The binder covered a patch on the Htaa protein from Actinocorallia made up of loops and neighbouring pieces of strand and helix, where exposed hydrophobic side chains lay among polar groups and open backbone. It was a minibinder of 63 residues that presented two helices to this surface.

Target sequence: MSGNAGGGLVWGLKASFLRYVTSAEGEIKVSDGADIAGSETEFLFPSGDEKGRFTGQVDFDAHGGMLKVTIADPWVEVAEDGKATLSVVNPAKLKTDRSQRITIADLGEIVPQGDGTAQASAALTMHGVWLLGNVYGPGDELDPVTFPWAG

Starting binder sequence: QLSKSEVRDFKEIYEERLAAFEAKMKKRREKGGGSPKAQRSFARFLKSYLRQLEIMQKLLAAQ

Predicted starting complex, target first:
Amino acid sequence: MSGNAGGGLVWGLKASFLRYVTSAEGEIKVSDGADIAGSETEFLFPSGDEKGRFTGQVDFDAHGGMLKVTIADPWVEVAEDGKATLSVVNPAKLKTDRSQRITIADLGEIVPQGDGTAQASAALTMHGVWLLGNVYGPGDELDPVTFPWAG
Amino acid sequence: QLSKSEVRDFKEIYEERLAAFEAKMKKRREKGGGSPKAQRSFARFLKSYLRQLEIMQKLLAAQ
């Protein structure tokens, strides 16, 4: 049973990446319950059954299928030492083993927003660099993530 | 750092996508081929893509 206030994780990934895909005349598709948030530059990933776990899928496709990026089932996790991360399903295992995950970003401090949600800054990991098609570098700033978080 | 198995996974994905793209180009003629801006974006992307394949090949060959 979820302990969150409802809704889902809202994330734009990286504004420059969305512009890159659009300028390359690519496509952005949402599925598995994900949707475009009200700003049209962010995506909503519905809350799952456990705190910090979200569902839904966003696919980016450009360059005739040579650039494909899949963000599926993002999870916010906090380790025992307080370190926060954002992970997604490993795109190489989407069809065979969705339990295999890749940490796409290191998250900064989880900051309550006063409405039952929290926000964290996000910095791209080395694994995230490869997941995004190698157009960015490790440590690059991503859009912040906003998510239900009853602390 | 990526593990060798992770590098192998990404290399396989990149190779499959490139082969599929090349087969698509051989099978049918593209109508228009996109705007000049889109064509330049693709050329830069393809150059980087092939370089990343080379890097992955070198990483897997190193013991």

All structures were computed, and every effect on binding was a judgement drawn from the modelled interface, not a measurement.

In the starting model, the binder's Arg17, Leu18 and Phe21 on the first helix, with Phe42, Phe45, Leu46 and Tyr49 on the second, gathered around the target's Met66. The binder's Leu2, Phe10 and Met56 lay against the target's Trp130. Each candidate was made from, and compared with, the best design up to that point, termed the current lead.

## Candidate 1: R17S

The R17S substitution in the first helix decreased the binder's predicted affinity. Arg17 had lain against the target's Met66 and Lys68 and formed a hydrogen bond to the Lys68 backbone. With serine, the complex could not be modelled with confidence. So small a side chain may have left this stretch of strand poorly covered.

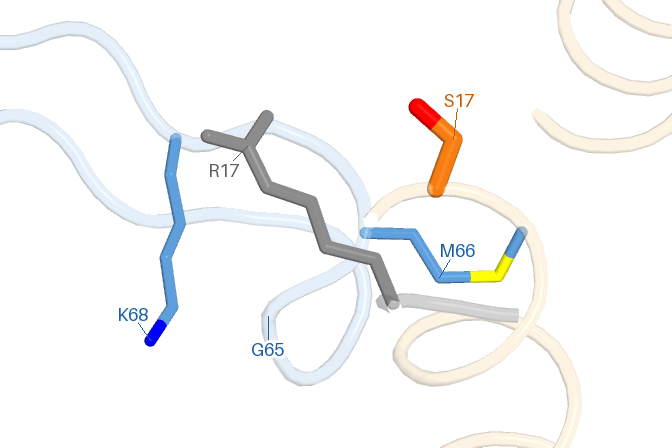
R17S near the target's Gly65, Met66 and Lys68, with the variant laid onto the earlier design's pose (in close-ups, the old side chain is gray, the new one orange and target residues blue). Each close-up shows one of several predicted models, with close polar atoms joined by dashes; the description keeps to bonds found in a majority of the models.

## Candidate 2: Y49V

With Y49V in the second helix, affinity was expected to hold steady, and the lead was kept. Tyr49 had rested on the target's Met66, whereas valine met Trp130 and Asn134. Elsewhere, the binder's Asp9 gained a hydrogen bond to the target's Asn90, Ile13 reached Pro91, and Gln39 reached His63. In exchange, the binder's Tyr14 lost its hydrogen bond to Asn134, Leu18 left Met66, and Phe45 left His63. These gains and losses apparently balanced.

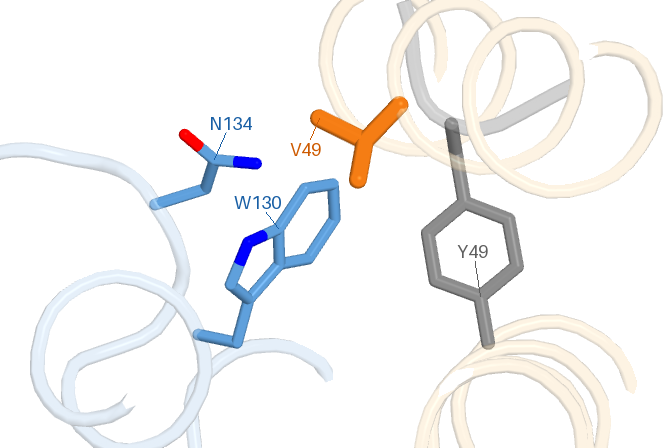
Y49V with the target's Trp130 and Asn134, the old binder laid onto the new pose.

## Candidate 3: Y49L

Versus the starting design, the Y49L variant was probably the stronger binder, and it became the current lead. Like valine, leucine traded the target's Met66 for Trp130 and Asn134, with the same rearrangement elsewhere. The contacts alone therefore did not distinguish the two candidates. Leucine extends one carbon further and suits a helix better than the β-branched valine, so it may have fitted more closely against the tryptophan ring.

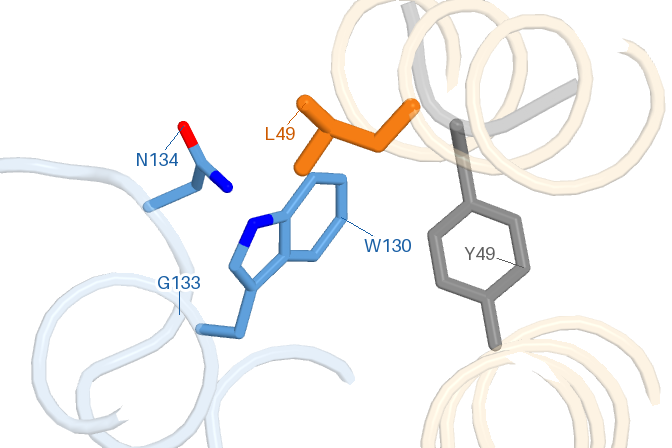
Y49L with the target's Trp130, Gly133 and Asn134, the old binder laid onto the new pose.

## Candidate 4: R17N and A43K

Introduced together, R17N and A43K produced a large loss in predicted binding. In the lead, Arg17 had engaged the target's Met66 and Lys68, while Ala43 touched Met66 from the second helix. The candidate had no reliable binding arrangement from which to read new contacts. Shortening one neighbour of the methionine while enlarging another may have unsettled the site, but neither substitution could be blamed individually.

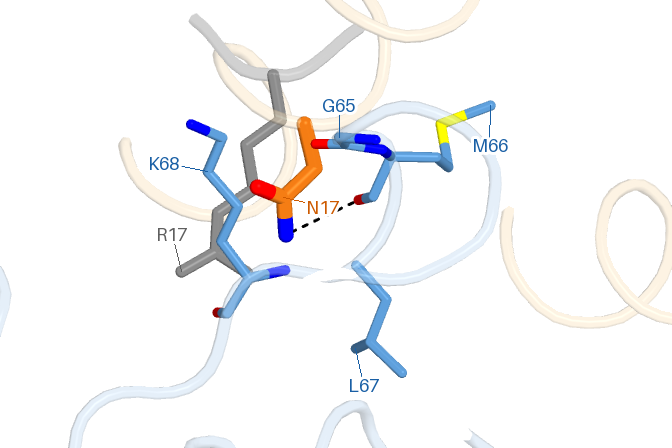
R17N near the target's Gly65, Met66, Leu67 and Lys68.

## Candidate 5: R17N and Q39Y

The pairing of R17N with Q39Y was likely an improvement, and both were carried forward. Asn17 still lay against the target's Met66 and Lys68, although without the backbone hydrogen bond of arginine, which was evidently dispensable here. In the second helix, Gln39 had touched only the target's His63, whereas tyrosine spread across His63, Gly64 and Met66. A flat ring can lie close to a glycine-rich loop, and the removal of a positive charge near Lys68 might also have helped. The benefit could be assigned only to the pair.

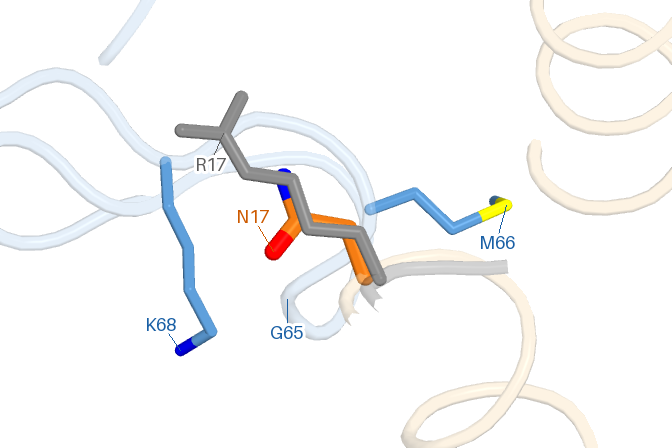
R17N with the target's Gly65, Met66 and Lys68.

## Candidate 6: F42I

Computed binding strength for the F42I variant was lower than for the current lead. Phe42, in the second helix, had contacted the target's His63, Met66 and Leu67, and isoleucine failed to reach Leu67. The binder's Asn17 and Ala43 also left Met66, and Tyr14 exchanged packing on Trp130 for a hydrogen bond to the Gly133 backbone. New contacts from the binder's Phe45 to Met66 and Val135 seemingly did not make up for the missing ring.

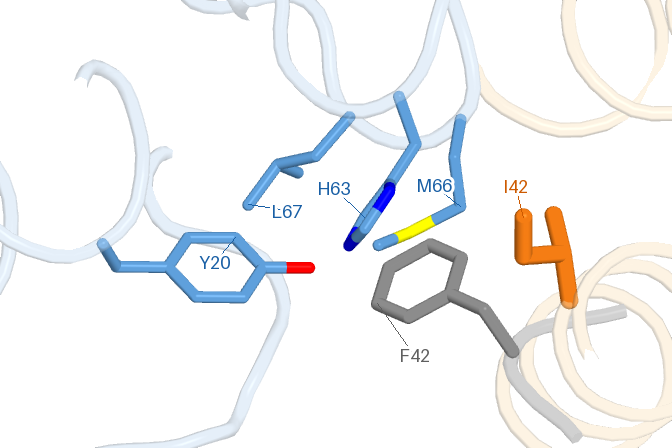
F42I with the target's Tyr20, His63, Met66 and Leu67.

## Candidate 7: F21I

The F21I substitution sharply decreased predicted affinity. Phe21 had pressed against the target's Met66 from the first helix, and its replacement left the binder without a dependable modelled position. Methionine packs favourably against aromatic rings. Since isoleucine is also hydrophobic, the result suggested that the size or flat shape of the side chain mattered.

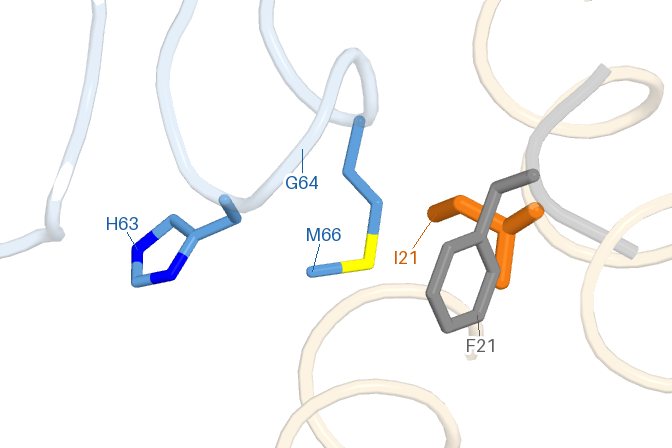
F21I near the target's His63, Gly64 and Met66.

## Candidate 8: F21K

When the binder carried F21K, its affinity was expected to fall steeply. Again, no trustworthy complex emerged once the ring beside the target's Met66 was gone. Lysine has length, but it is flexible, charged and offers no broad face, which supported the inference that this position needed an aromatic surface.

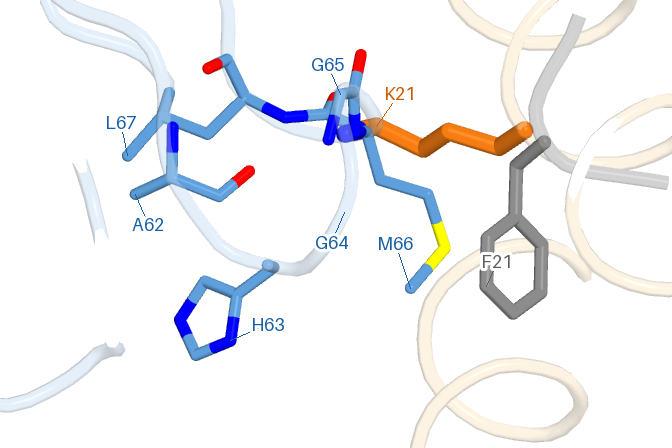
F21K near the target's Ala62, His63, Gly64, Gly65, Met66 and Leu67, with the variant laid onto the earlier design's pose.

## Candidate 9: F42L

Against the current lead, the F42L variant was probably a far weaker binder. Like isoleucine, leucine kept the target's His63 and Met66 but fell short of Leu67. The binder's Ala43 left Met66, Phe45 moved from Asn134 to Val135, and Tyr14 slipped off Trp130, while Tyr14 and Gln52 gained hydrogen bonds to the Gly133 backbone and Asn134, respectively. Both aliphatic replacements thus pointed to the value of phenylalanine's reach, although the contacts did not explain why leucine fared worse.

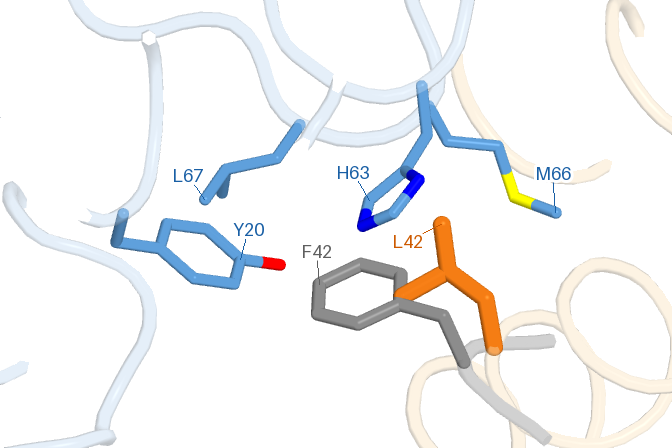
F42L with the target's Tyr20, His63, Met66 and Leu67.

## Candidate 10: R8E

Placed in the first helix, R8E produced no net change in predicted binding and was not retained. Arg8 had sat close to the like-charged Lys93 of the target. Glutamate removed that potential repulsion but found no lasting partner, perhaps because charges at the exposed rim were screened by water.

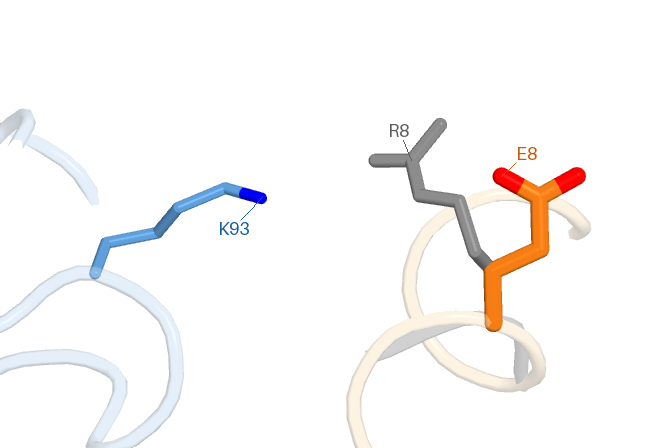
R8E near the target's Lys93.

## Candidate 11: L49Y

L49Y, which restored the original residue, was likely a major setback. Leu49 had bridged the target's Trp130 and Asn134. Tyrosine stayed against Asn134 and formed a hydrogen bond to its backbone, but did not touch Trp130. The binder's Lys24 also lost its hydrogen bond to the Gly64 backbone, and Phe45 left Asn134. The bulkier side chain may have shifted the binder, a reading consistent with the earlier preference for leucine.

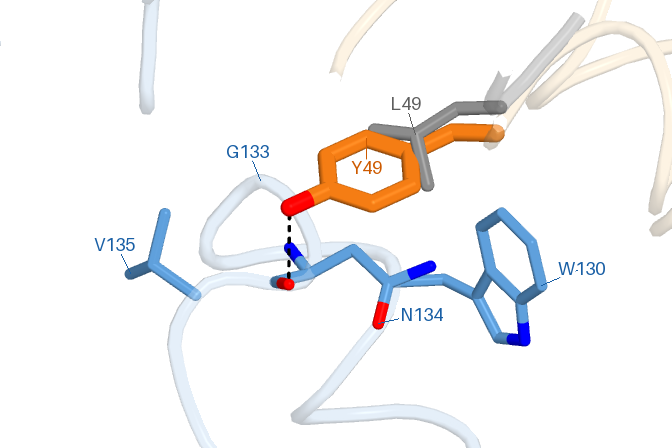
L49Y with the target's Trp130, Gly133, Asn134 and Val135.

## Candidate 12: Y14E

Modelled binding for the Y14E variant was far weaker than for the current lead. From the first helix, Tyr14 had covered the target's Trp130 and Gly133 and formed a hydrogen bond to the Trp130 backbone. With glutamate, the placement of the binder became uncertain. A carboxylate can neither supply the packing of a ring nor donate a hydrogen bond to a backbone carbonyl, and burying its charge would probably have been costly.

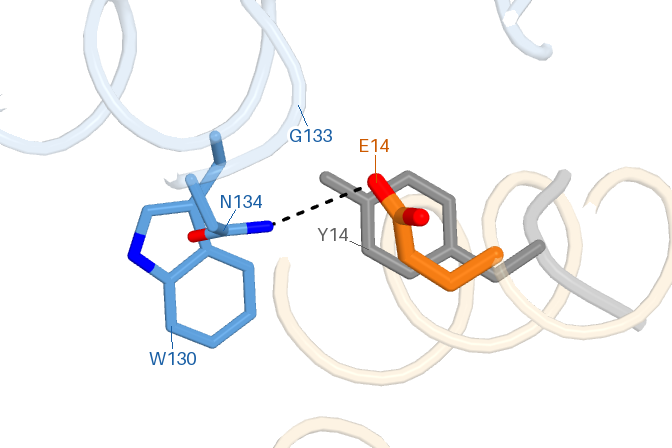
Y14E near the target's Trp130, Gly133 and Asn134.

## Candidate 13: A38R

The A38R substitution increased predicted affinity, and this candidate became the current lead. Ala38, in the second helix, had made no persistent contact with the target. Arginine reached the target's Glu25 and formed a salt bridge. Its length and positive charge apparently extended the interface to an acidic loop residue without sacrificing existing contacts.

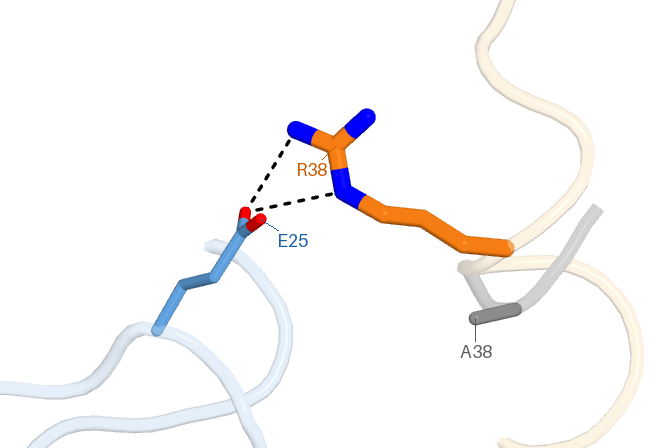
A38R with the target's Glu25.

## Candidate 14: A43K

With A43K alone, affinity was expected to stay level, so the lead was unchanged. Lysine touched the target's Met66 just as alanine had, presumably through its hydrocarbon stem. This tolerance suggested that the large loss in candidate 4 depended on the combination with R17N or on the earlier background, which lacked Tyr39 and Arg38.

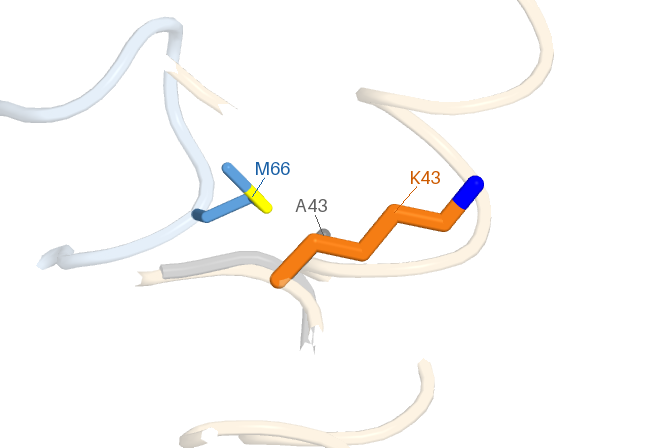
A43K with the target's Met66.

## Candidate 15: E22L and F45H

The variant bearing E22L and F45H probably bound about as well as the current lead, and was set aside. Neither residue at position 22, in the first helix, engaged the target consistently. In the second helix, His45 kept phenylalanine's contact with the target's Asn134 and added a hydrogen bond to the Gly133 backbone. The binder's Tyr14 and Asn17 gained hydrogen bonds to the backbones of Gly133 and Met66, and Leu2 reached Met126, but Tyr14 no longer packed on Trp130. The added polar contacts may have done little more than replace bonds to water.

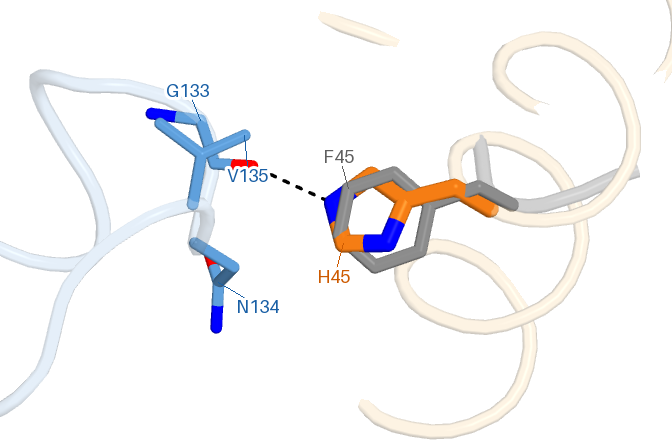
F45H with the target's Gly133, Asn134 and Val135.

## Candidate 16: L2I

Introduced into the binder's N-terminal loop, L2I produced a loss in predicted binding. Leu2 had lain against the target's His127 and Trp130, whereas isoleucine met Met126 and Trp130. The binder's Tyr14, Leu49 and Met56 all lost their packing on Trp130, although Val7 reached it, Phe10 reached Pro91, and Tyr14 formed a hydrogen bond to the Leu131 backbone. The altered branching may have seated this end of the binder less favourably.

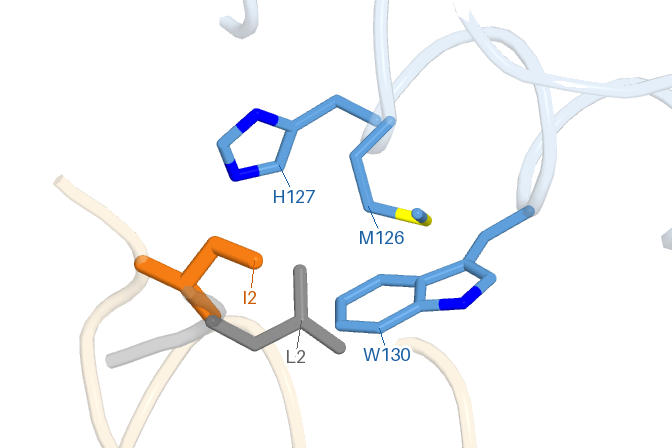
L2I with the target's Met126, His127 and Trp130.

## Candidate 17: Q1S and A43K

Together, Q1S and A43K were likely neutral, and neither was kept. At the binder's N-terminus, serine only grazed the target's His127, as glutamine had. Lys43 again preserved the contact with Met66, so the unchanged outcome matched an essentially unchanged interface.

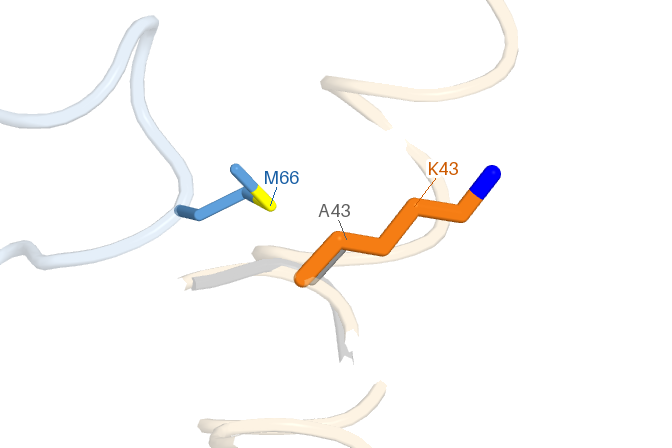
A43K with the target's Met66.

## Candidate 18: E6T and F45H

Predicted binding for the variant with E6T and F45H was level with the current lead, which stayed in place. In the first helix, Thr6 touched the target's His127 without glutamate's hydrogen bond. His45 formed hydrogen bonds to the backbones of the target's Gly133 and Asn134 and lay against Asn134 and Val135. The binder's Leu2, Val7 and Phe10 gained contacts with Met126, Trp130 and Pro91, respectively, while Tyr14, Leu49 and Met56 left Trp130. The same departures had accompanied L2I, so either the new contacts compensated here or those losses did not fully explain that earlier result.

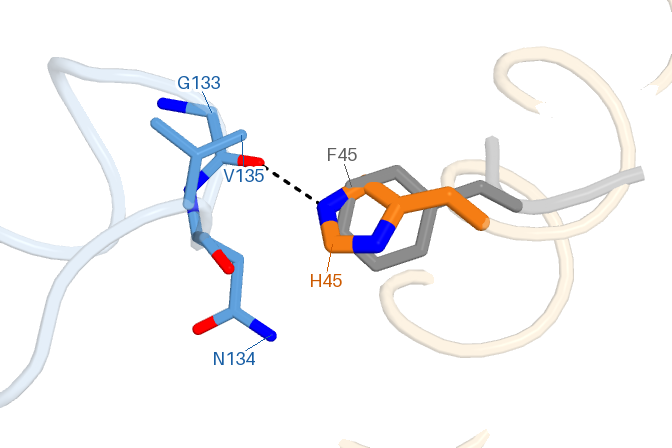
F45H with the target's Gly133, Asn134 and Val135.

## The final design and the preferences of the target

The best design overall was candidate 13, which carried R17N, A38R, Q39Y and Y49L. Its interface was modelled with confidence, and it was predicted to bind far better than the starting design.

Final binder sequence: QLSKSEVRDFKEIYEENLAAFEAKMKKRREKGGGSPKRYRSFARFLKSLLRQLEIMQKLLAAQ

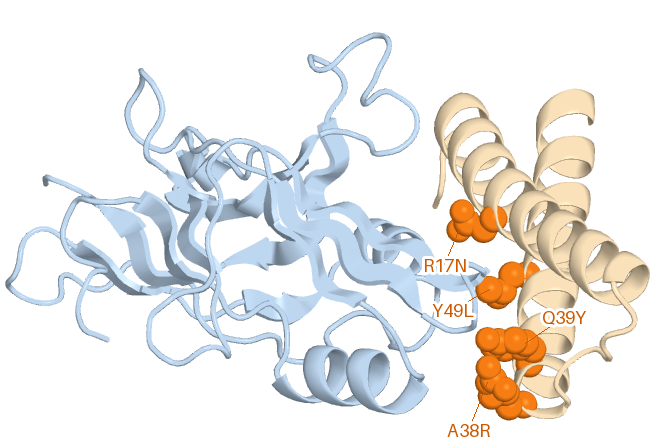
The whole final complex, with the target in pale blue, the binder in pale orange and the side chains that differ from the start as orange spheres.

The predictions favoured a binder that enclosed the target's Met66 and Trp130. Around Met66, they favoured phenylalanine at binder positions 21 and 42, the latter reaching Leu67, together with the pairing of Asn17 and Tyr39. Around Trp130, they favoured tyrosine at binder position 14 and leucine at positions 2 and 49, with Phe10, Leu53 and Met56 completing the modelled cover.

At the rim, a long, positive side chain at binder position 38 was favoured opposite the target's Glu25. Binder Asp9 paired with the target's Asn90 and Lys93, and Lys24 with the Gly64 backbone, although neither was varied. Binder positions 1, 6, 8, 22, 43 and 45 tolerated the substitutions tried, some only tested in pairs, without predicted gain.

The predictions disfavoured replacing the rings at binder positions 14, 21 and 42 with the aliphatic or charged side chains tried. They also argued against serine at position 17, isoleucine at position 2 and tyrosine at position 49, and extra hydrogen bonds did not rescue the candidates that gave up the favoured hydrophobic side chains.